Mutating a minibinder against SufE

The target was the Fe-S metabolism protein SufE from Chloroflexota, possibly a single domain of it.

Target sequence: MKSIEQTEQEIIEEFEQFPDIDSKYSHLFKLGNDLPEMNPSLKNEDTLVKGCQSKLWFQLSQDDGKLHLHVDSDSMVIKGIGALFVRLVEGRQAEEIGNLSLDFIDRLNVWKLASDRNNGLLAMIDHLHKQAEALSEEH

Starting minibinder: PTYEEKAEEARKNYIELTNKFLESAKEKMIFSKKEGNKEALELANEKEKKLKEVKSKMEKSNDLNELEGLGLFAADLRVELLYFYKQLQIAHAQ

Computed backbone of the complex, before any changes:
Amino acid sequence: MKSIEQTEQEIIEEFEQFPDIDSKYSHLFKLGNDLPEMNPSLKNEDTLVKGCQSKLWFQLSQDDGKLHLHVDSDSMVIKGIGALFVRLVEGRQAEEIGNLSLDFIDRLNVWKLASDRNNGLLAMIDHLHKQAEALSEEH
Amino acid sequence: PTYEEKAEEARKNYIELTNKFLESAKEKMIFSKKEGNKEALELANEKEKKLKEVKSKMEKSNDLNELEGLGLFAADLRVELLYFYKQLQIAHAQ
């Protein structure tokens, strides 16, 4: 399995192939639209990311020590970014994603992040880390 | 950084992004007019108008939470434009 850093670099290089902001956003839309449909039973108060201005559901599960991330949103941009995190998280162990951040997104040249934790994307990463911590601490 | 410094950075970043979306919307308006694609022209014009309104709100805001919402709204306007614009071009060609 490629490292998180290798996968981030591949995503960066993937977006560099698109010459303008329109093509980059079209690609982001495609990635979000290609996500598997999230099971409606997983869309509840526990999986809803608090502090996000769009509706965003993040469900992190673990099967045989491997993470699975399910994402849905009523924002196509947020769903597309969620698809990038699915790609970074899928099949990894919970301990591997502790350093995962939003920093690589700035290198995609599609979105600049505010540094305030009130940002919906920051709420998304905080939610992910909390769910990963909970899975690591299960007995 | 202070709250005000974070808001100023967010304003700058979201205005810059919105300017890029406005340039793209103008290009699509020009192309749609040349192609005689009335529906695509109308969509591009509507999205340009909304993007200008959002940009104006960004310029006046010192509320970080409001700025983040405006930035997301601008990005979603762009995504909607790109998706439906392409569908309207396909339909026009038929």
């Amino acid at each position: 399995m490629k490292s998180i850093e290798q996968t981030e670099q591949e995503i960066i290089e993937e977006f560099e192939q698109f010459p303008d902001i329109d093509s980059k956003y079209s690609h982001l839309f495609k990635l979000g639209n290609d996500l598997p449909e999230m099971n409606p039973s997983l869309k509840n108060e526990d999986t809803l990311v608090k502090g996000c201005q769009s509706k965003l559901w993040f469900q992190l599960s673990q099967d045989d020590g491997k993470l699975h991330l399910h994402v849905d949103s009523d924002s196509m941009v947020i769903k597309g970014i969620g698809a990038l995190f699915v790609r970074l998280v899928e099949g990894r162990q919970a301990e591997e994603i502790g350093n995962l951040s939003l920093d690589f997104i700035d290198r995609l040249n599609v979105w600049k992040l505010a540094s305030d934790r009130n940002n919906g994307l920051l709420a998304m990463i905080d939610h992910l880390h909390k769910q990963a911590e909970a899975l690591s601490e299960e007995h | 950084p202070t709250y005000e410094e974070k808001a100023e950075e967010a304003r700058k970043n979201y205005i810059e992004l919105t300017n890029k979306f406005l340039e793209s919307a103008k290009e699509k308006m020009i192309f749609s007019k040349k192609e005689g694609n009335k529906e695509a022209l109308e969509l591009a014009n509507e999205k340009e108008k909304k993007l200008k309104e959002v940009k104006s709100k960004m310029e006046k805001s010192n509320d970080l939470n409001e700025l983040e919402g405006l930035g997301l709204f601008a990005a979603d306007l762009r995504v909607e434009l790109l998706y439906f614009y392409k569908q309207l071009q396909i339909a026009h060609a038929q």

All structures were computed, and the effect of each mutation was inferred from those predictions rather than measured.

Round 1. The starting design served as the first template, and with N13->Q and K20->V its predicted binding was essentially unchanged. In the binder's first helix, Q13 lay against target K112 just as N13 had, so the longer amide did the same job. Neither residue at position 20 held a steady contact with the target.

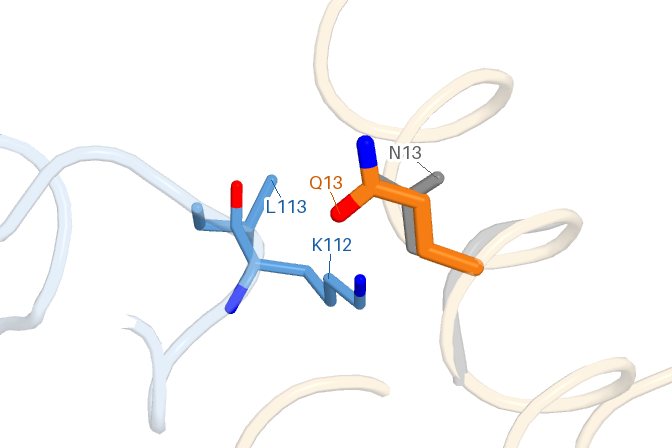
N13->Q near target K112 and L113, with the old binder overlaid on the new pose, the old side chain gray, the new one orange and target residues blue. The close-ups each come from a single predicted structure, whose polar contacts are dashed; the text follows the consensus of the predictions, so the two can differ.

Round 2. The calculation was indifferent to E16->L with E68->D. In the binder's third helix, E68 had hydrogen-bonded to the backbone of target N119, whereas the shorter D68 bonded to target S115, apparently an even trade. Position 16 lost only a glancing contact with target K112.

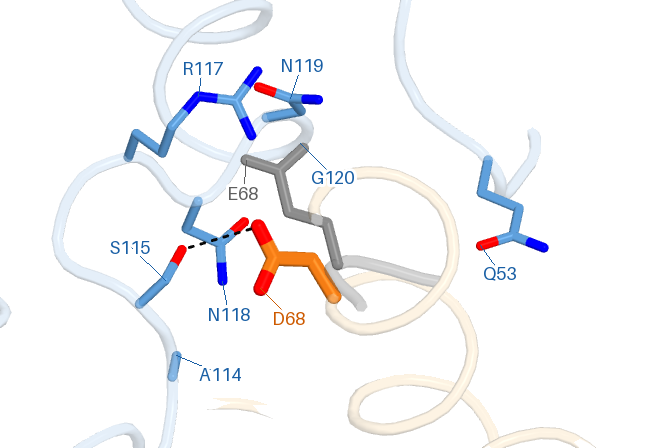
E68->D beside target S115, N118 and N119.

Round 3. K6->D and E68->R were expected to leave affinity about where it was. Binder position 6 no longer touched target D116, and R68 gave up the bond to target N119, merely brushing D116, R117 and N118. Tolerance of both charge reversals suggested that this loop demanded no particular charge at either position.

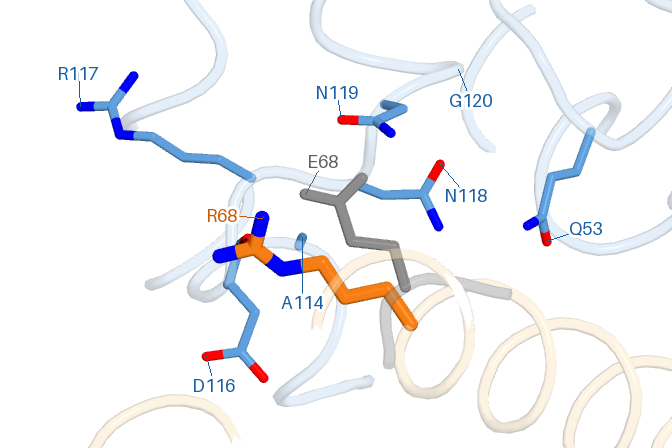
E68->R with the target loop from D116 to G120.

Round 4. Y14->F and K20->E made little difference to predicted binding. Without the hydroxyl, the binder's ring at position 14 rested on target L113 instead of W111, still a hydrophobic partner. E20 made no lasting contact, and the starting design remained the template.

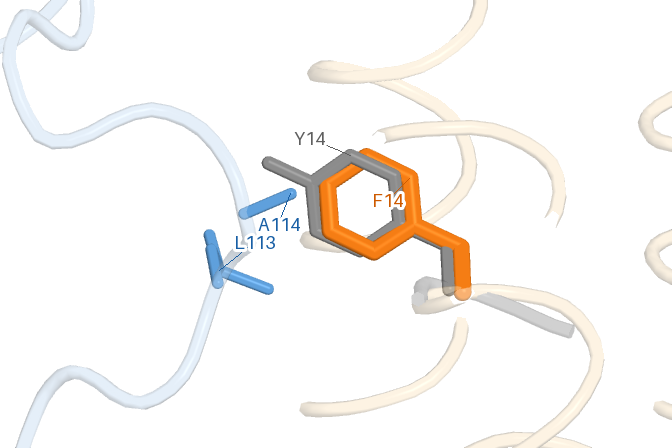
Y14->F near target L113 and A114, with the old binder overlaid on the new pose.

Round 5. N65->Q with Y83->N, both in the third helix, was expected to enhance affinity. Q65 preserved a backbone hydrogen bond with target Q53, while N83 only grazed target F29, where the tyrosine had packed. Binder D76 gained contact with target M76, but several hydrophobic contacts disappeared, so the contacts did not explain the gain. Both mutations entered the template.

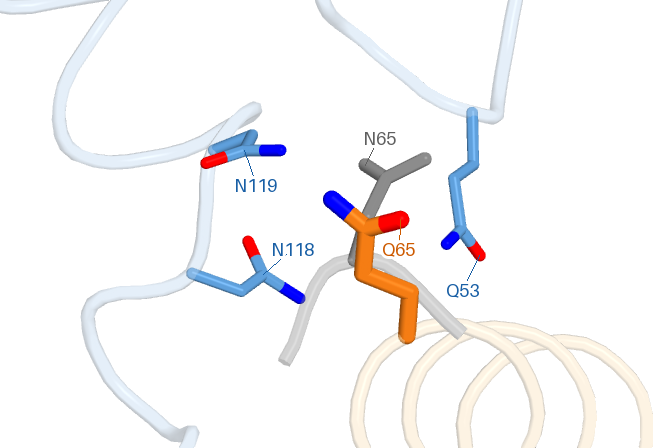
N65->Q near target Q53, N118 and N119.

Round 6. F21->I and Q65->M were strongly disfavored by the calculation, which found no reliable binding arrangement. In the template, binder F21 had only skimmed target D22, and Q65 had made the backbone bond with target Q53. Losing either the aromatic ring or the polar amide might have been responsible, but there were no dependable new contacts to inspect.

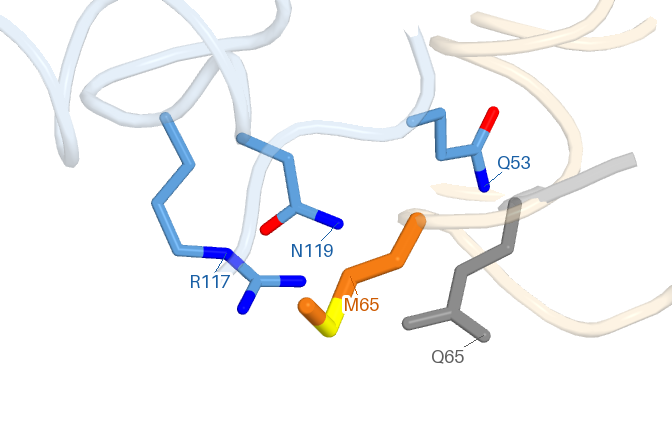
Q65->M near target Q53, R117 and N119.

Round 7. With Q65->N and R78->F, predicted binding was much stronger. Binder R78 had formed a salt bridge with target D22; F78 instead spread across I21, D22 and Y25 on that target helix. An aromatic ring plausibly suited this partly hydrophobic patch better than a charge did. The restored N65 kept the backbone bond with target Q53 and added a hydrogen bond to N119, while binder K6 paired with target D116 and Y14 returned to W111. The two mutations were not tested separately, and both were carried into the new template.

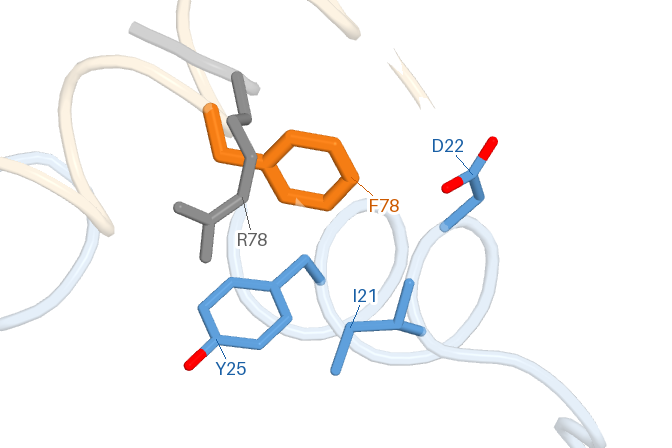
R78->F against target I21, D22 and Y25.

Round 8. E9->D with L82->P was expected to bind about as well as the template. Binder position 9 had no steady contact either way. L82 had lain on target D22 and Y25, and P82 touched D22 and S26. Proline usually strains a helix, but it seemed to be accommodated toward the end of this one.

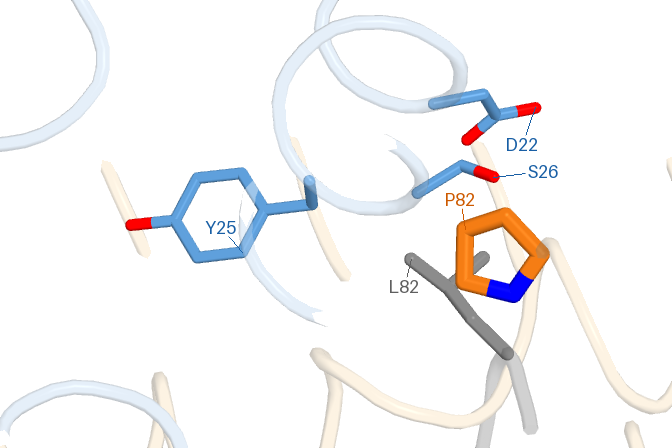
L82->P beside target D22, Y25 and S26.

Round 9. K6->E and L64->I were neutral in the calculation. The binder's salt bridge moved from target D116 to R117, showing that the loop offered a partner for either charge. I64 made a new contact with target S115, while binder N65 and E68 lost their hydrogen bonds to target N119, so gains and losses may have canceled.

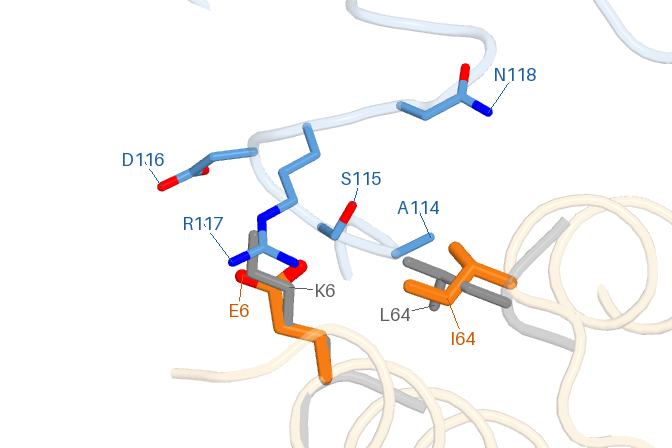
K6->E and L64->I near target S115, D116 and R117.

Round 10. The variant carrying L72->M and L82->K was expected to be a far weaker binder, and it could not be placed reliably on the target. Binder L72 had sat among target V77, I78 and W111, and L82 against D22 and Y25. A flexible methionine might have fitted the first patch poorly, or a charged lysine the second; the pair left that open.

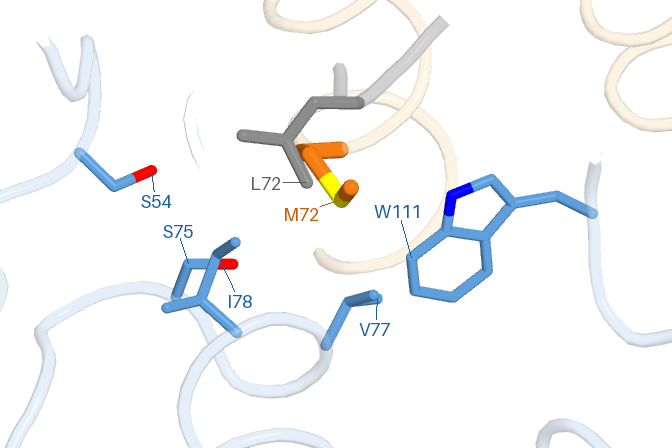
L72->M among target V77, I78 and W111.

Round 11. Y14->E and D76->Q were expected to reduce affinity. Binder D76 had hydrogen-bonded to target S75 and to the backbone of M76 and V77, a typical role for a short carboxylate at the start of a helix. Of these bonds, the longer, neutral Q76 kept only the one to M76. E14 scarcely reached target W111, where the tyrosine had packed, so both mutations gave up something plausibly useful.

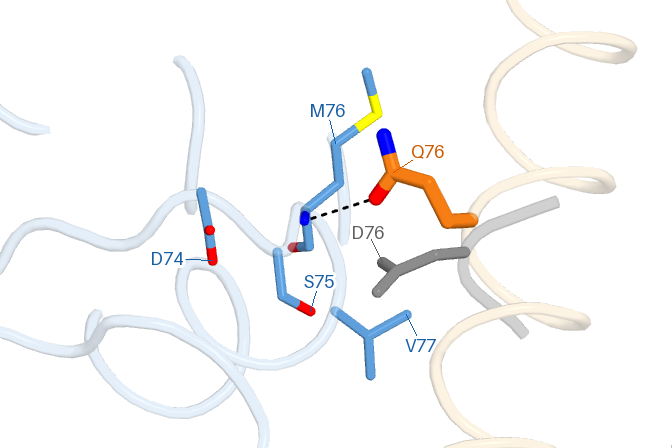
D76->Q beside target S75, M76 and V77.

Round 12. Predicted binding fell sharply with F78->M and L82->P. Binder M78 made only faint contact with target D22, leaving I21 and Y25 uncovered by this residue, and P82 had no steady partner. Since the proline had been tolerated in round 8, loss of the ring was the likelier cause, though the two mutations may have compounded each other.

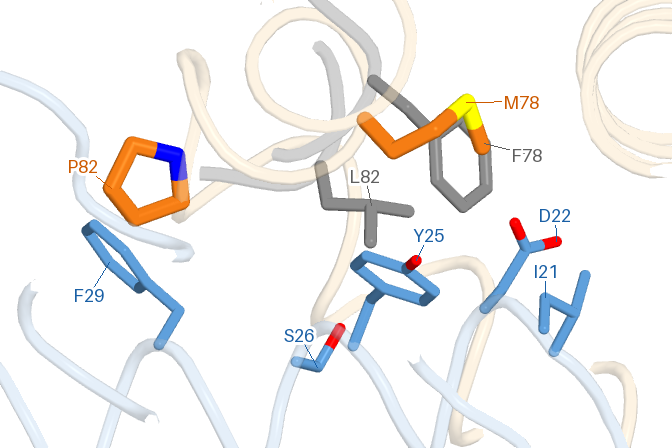
F78->M and L82->P facing target I21, D22, Y25 and S26.

Round 13. F78->Y with E80->Y was disfavored by the calculation. Binder Y78 hydrogen-bonded to target D22 but no longer packed on I21 and Y25, and Y80 hardly touched target M76, which E80 had lain against. The new hydroxyl may have drawn the ring at 78 away from its hydrophobic partners, although the bulkier residue at 80 could also have contributed.

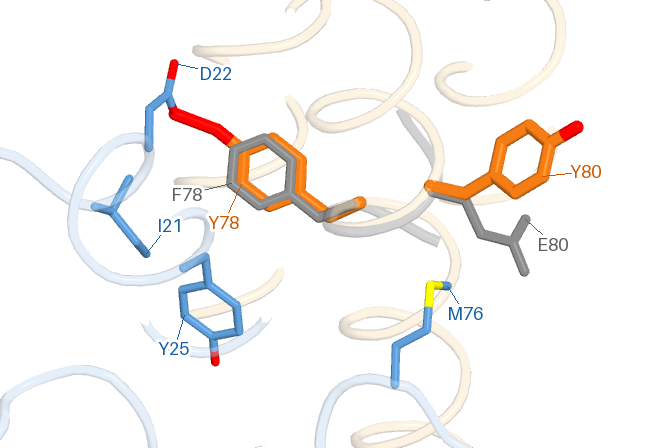
F78->Y and E80->Y with target I21, D22, Y25 and M76.

Round 14. A10->Y and L82->W were expected to reduce affinity greatly, and no trustworthy complex emerged. Binder A10 had been in slight contact with target A114, and L82 had rested on target D22 and Y25. Both replacements were much larger, making crowding a reasonable guess, though at which site was unclear.

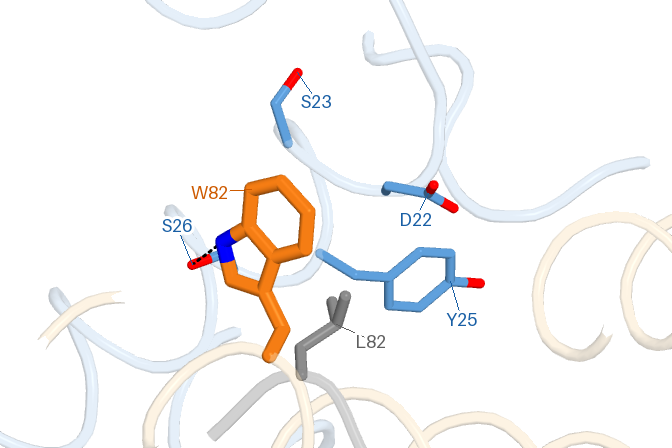
L82->W near target D22, S23, Y25 and S26.

Round 15. For Y14->L with D76->H, predicted binding was far weaker, again without a well-defined complex. The binder lost the aromatic ring that had met target W111 and the carboxylate that had engaged target S75, M76 and V77. A bulky histidine would be a poor mimic of that aspartate, but as in round 11, the two positions changed together and could not be disentangled.

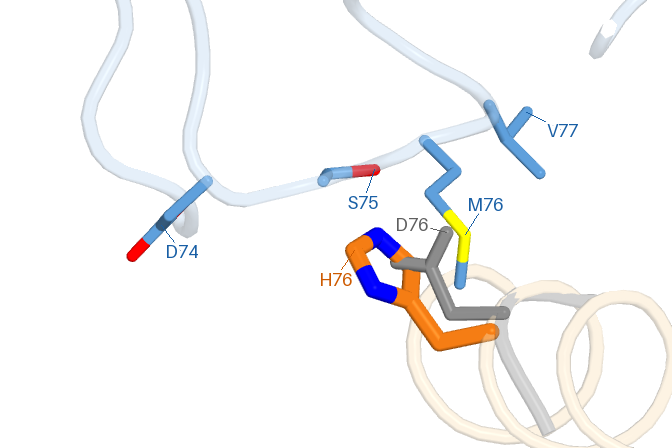
D76->H near target S75, M76 and V77, with the variant overlaid on the earlier design's pose.

Round 16. L17->I and E80->M had no clear effect on predicted affinity. Binder position 17 exchanged target W111 for I21, another hydrophobic partner. M80 lay against target M76 as E80 had, suggesting that a long, flexible side chain sufficed there, with or without charge.

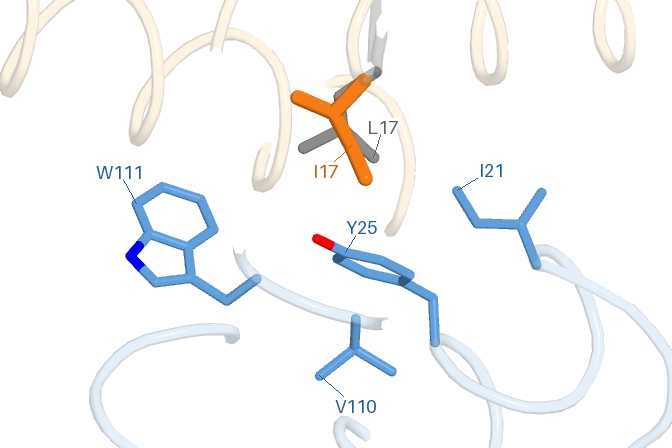
L17->I near target I21, Y25 and W111.

Round 17. S24->D with F78->M was heavily disfavored by the calculation. Binder S24 had hydrogen-bonded to target D22, whereas D24 put a negative charge beside it, and the salt bridge from binder K28 to D22 vanished. M78 made no steady target contact. Charge repulsion and loss of the ring probably both hurt this end of the interface.

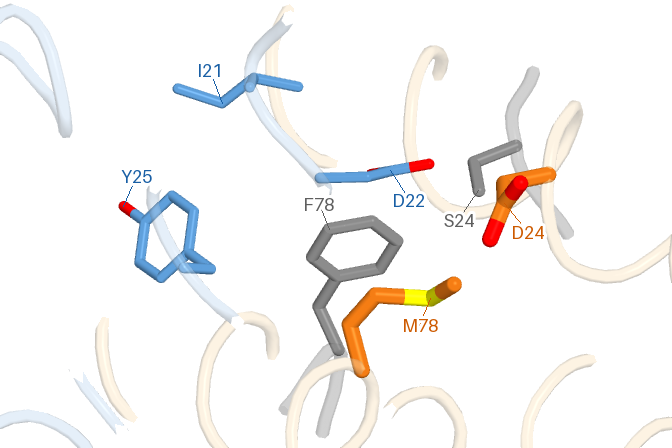
F78->M and S24->D near target I21, D22 and Y25.

Round 18. L72->K with E80->Q was expected to give a weaker binder. K72 still touched target I78 and W111 but lost V77, and the hydrogen bonds from binder N65 and E68 to target N119 disappeared. Q80 retained contact with target M76. That made the charge placed in the hydrophobic patch at position 72 the more likely culprit, though it was not isolated.

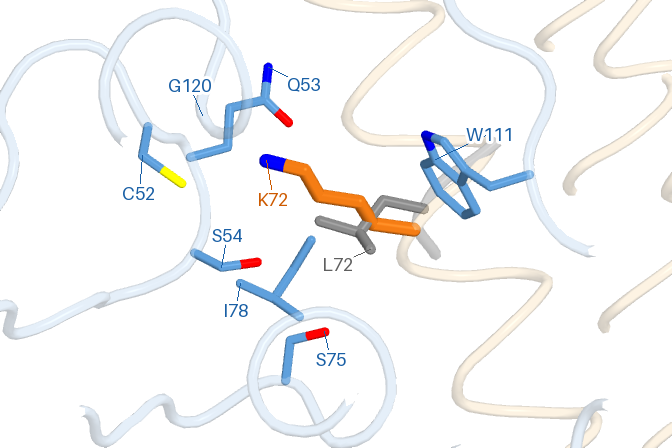
L72->K among target Q53, I78 and W111.

Round 19. With K6->I and L72->Y, predicted binding was stronger. Binder Y72 kept target I78 and W111 and reached Q53, while binder A75 took over contact with target V77. I6 packed on target R117 in place of the salt bridge to D116, and binder N65 now leaned on target Q53 without the backbone bond. A broad ring with a polar tip may have suited the boundary between hydrophobic patch and polar loop, but the gain belonged to the pair, and both were kept.

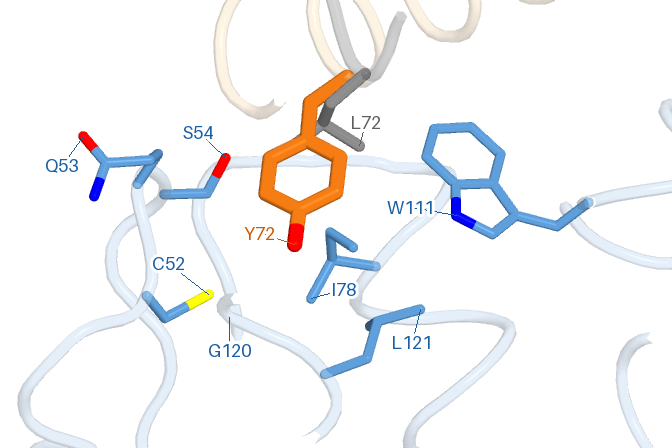
L72->Y among target Q53, I78 and W111.

The best design came from round 19 and differed from the start by K6->I, L72->Y, R78->F and Y83->N. Its predicted binding was far stronger than the starting design's, and its interface was modelled with confidence.

Final sequence: PTYEEIAEEARKNYIELTNKFLESAKEKMIFSKKEGNKEALELANEKEKKLKEVKSKMEKSNDLNELEGLGYFAADLFVELLNFYKQLQIAHAQ

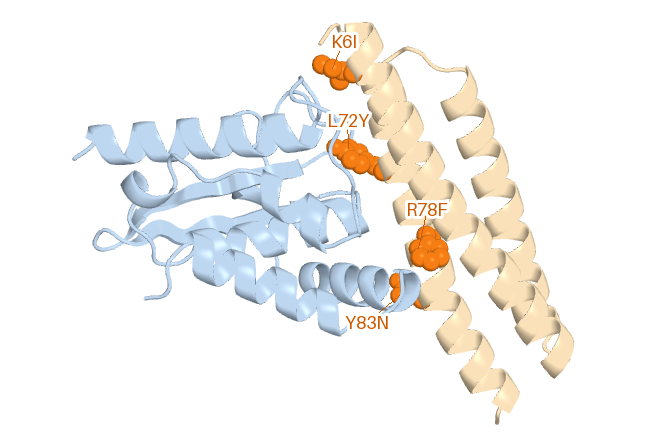
The final complex, with the target pale blue, the binder pale orange and the side chains that differ from the start as orange spheres.

Taken together, and allowing that mutations always came in pairs, the predictions favored an interface centered on the binder's third helix. They favored phenylalanine at 78 across target I21, D22 and Y25, tyrosine at 72 against target Q53, I78 and W111, and aspartate at 76 to bond with target S75 and the backbone of M76 and V77. Binder V79 packed on target Y25, F29 and M76, though it was never varied. Asparagine or glutamine served at 65, and leucine at 82, where proline was tolerated alongside F78.

From the first helix, the favored designs brought an aromatic residue at 14 and a hydrophobic one at 17 toward the target's W111 region, kept F21, and met target D22 with S24 and K28. Binder positions 6 and 68, facing the target loop from S115 to G120, accepted either charge, and position 20 was also permissive.

The calculation disfavored variants with methionine or tyrosine at 78, methionine or lysine at 72, or replacements of D76 combined with loss of the ring at 14. It likewise argued for caution with lysine or tryptophan at 82, bulk at 10, isoleucine at 21 together with methionine at 65, and an acid at 24 beside target D22.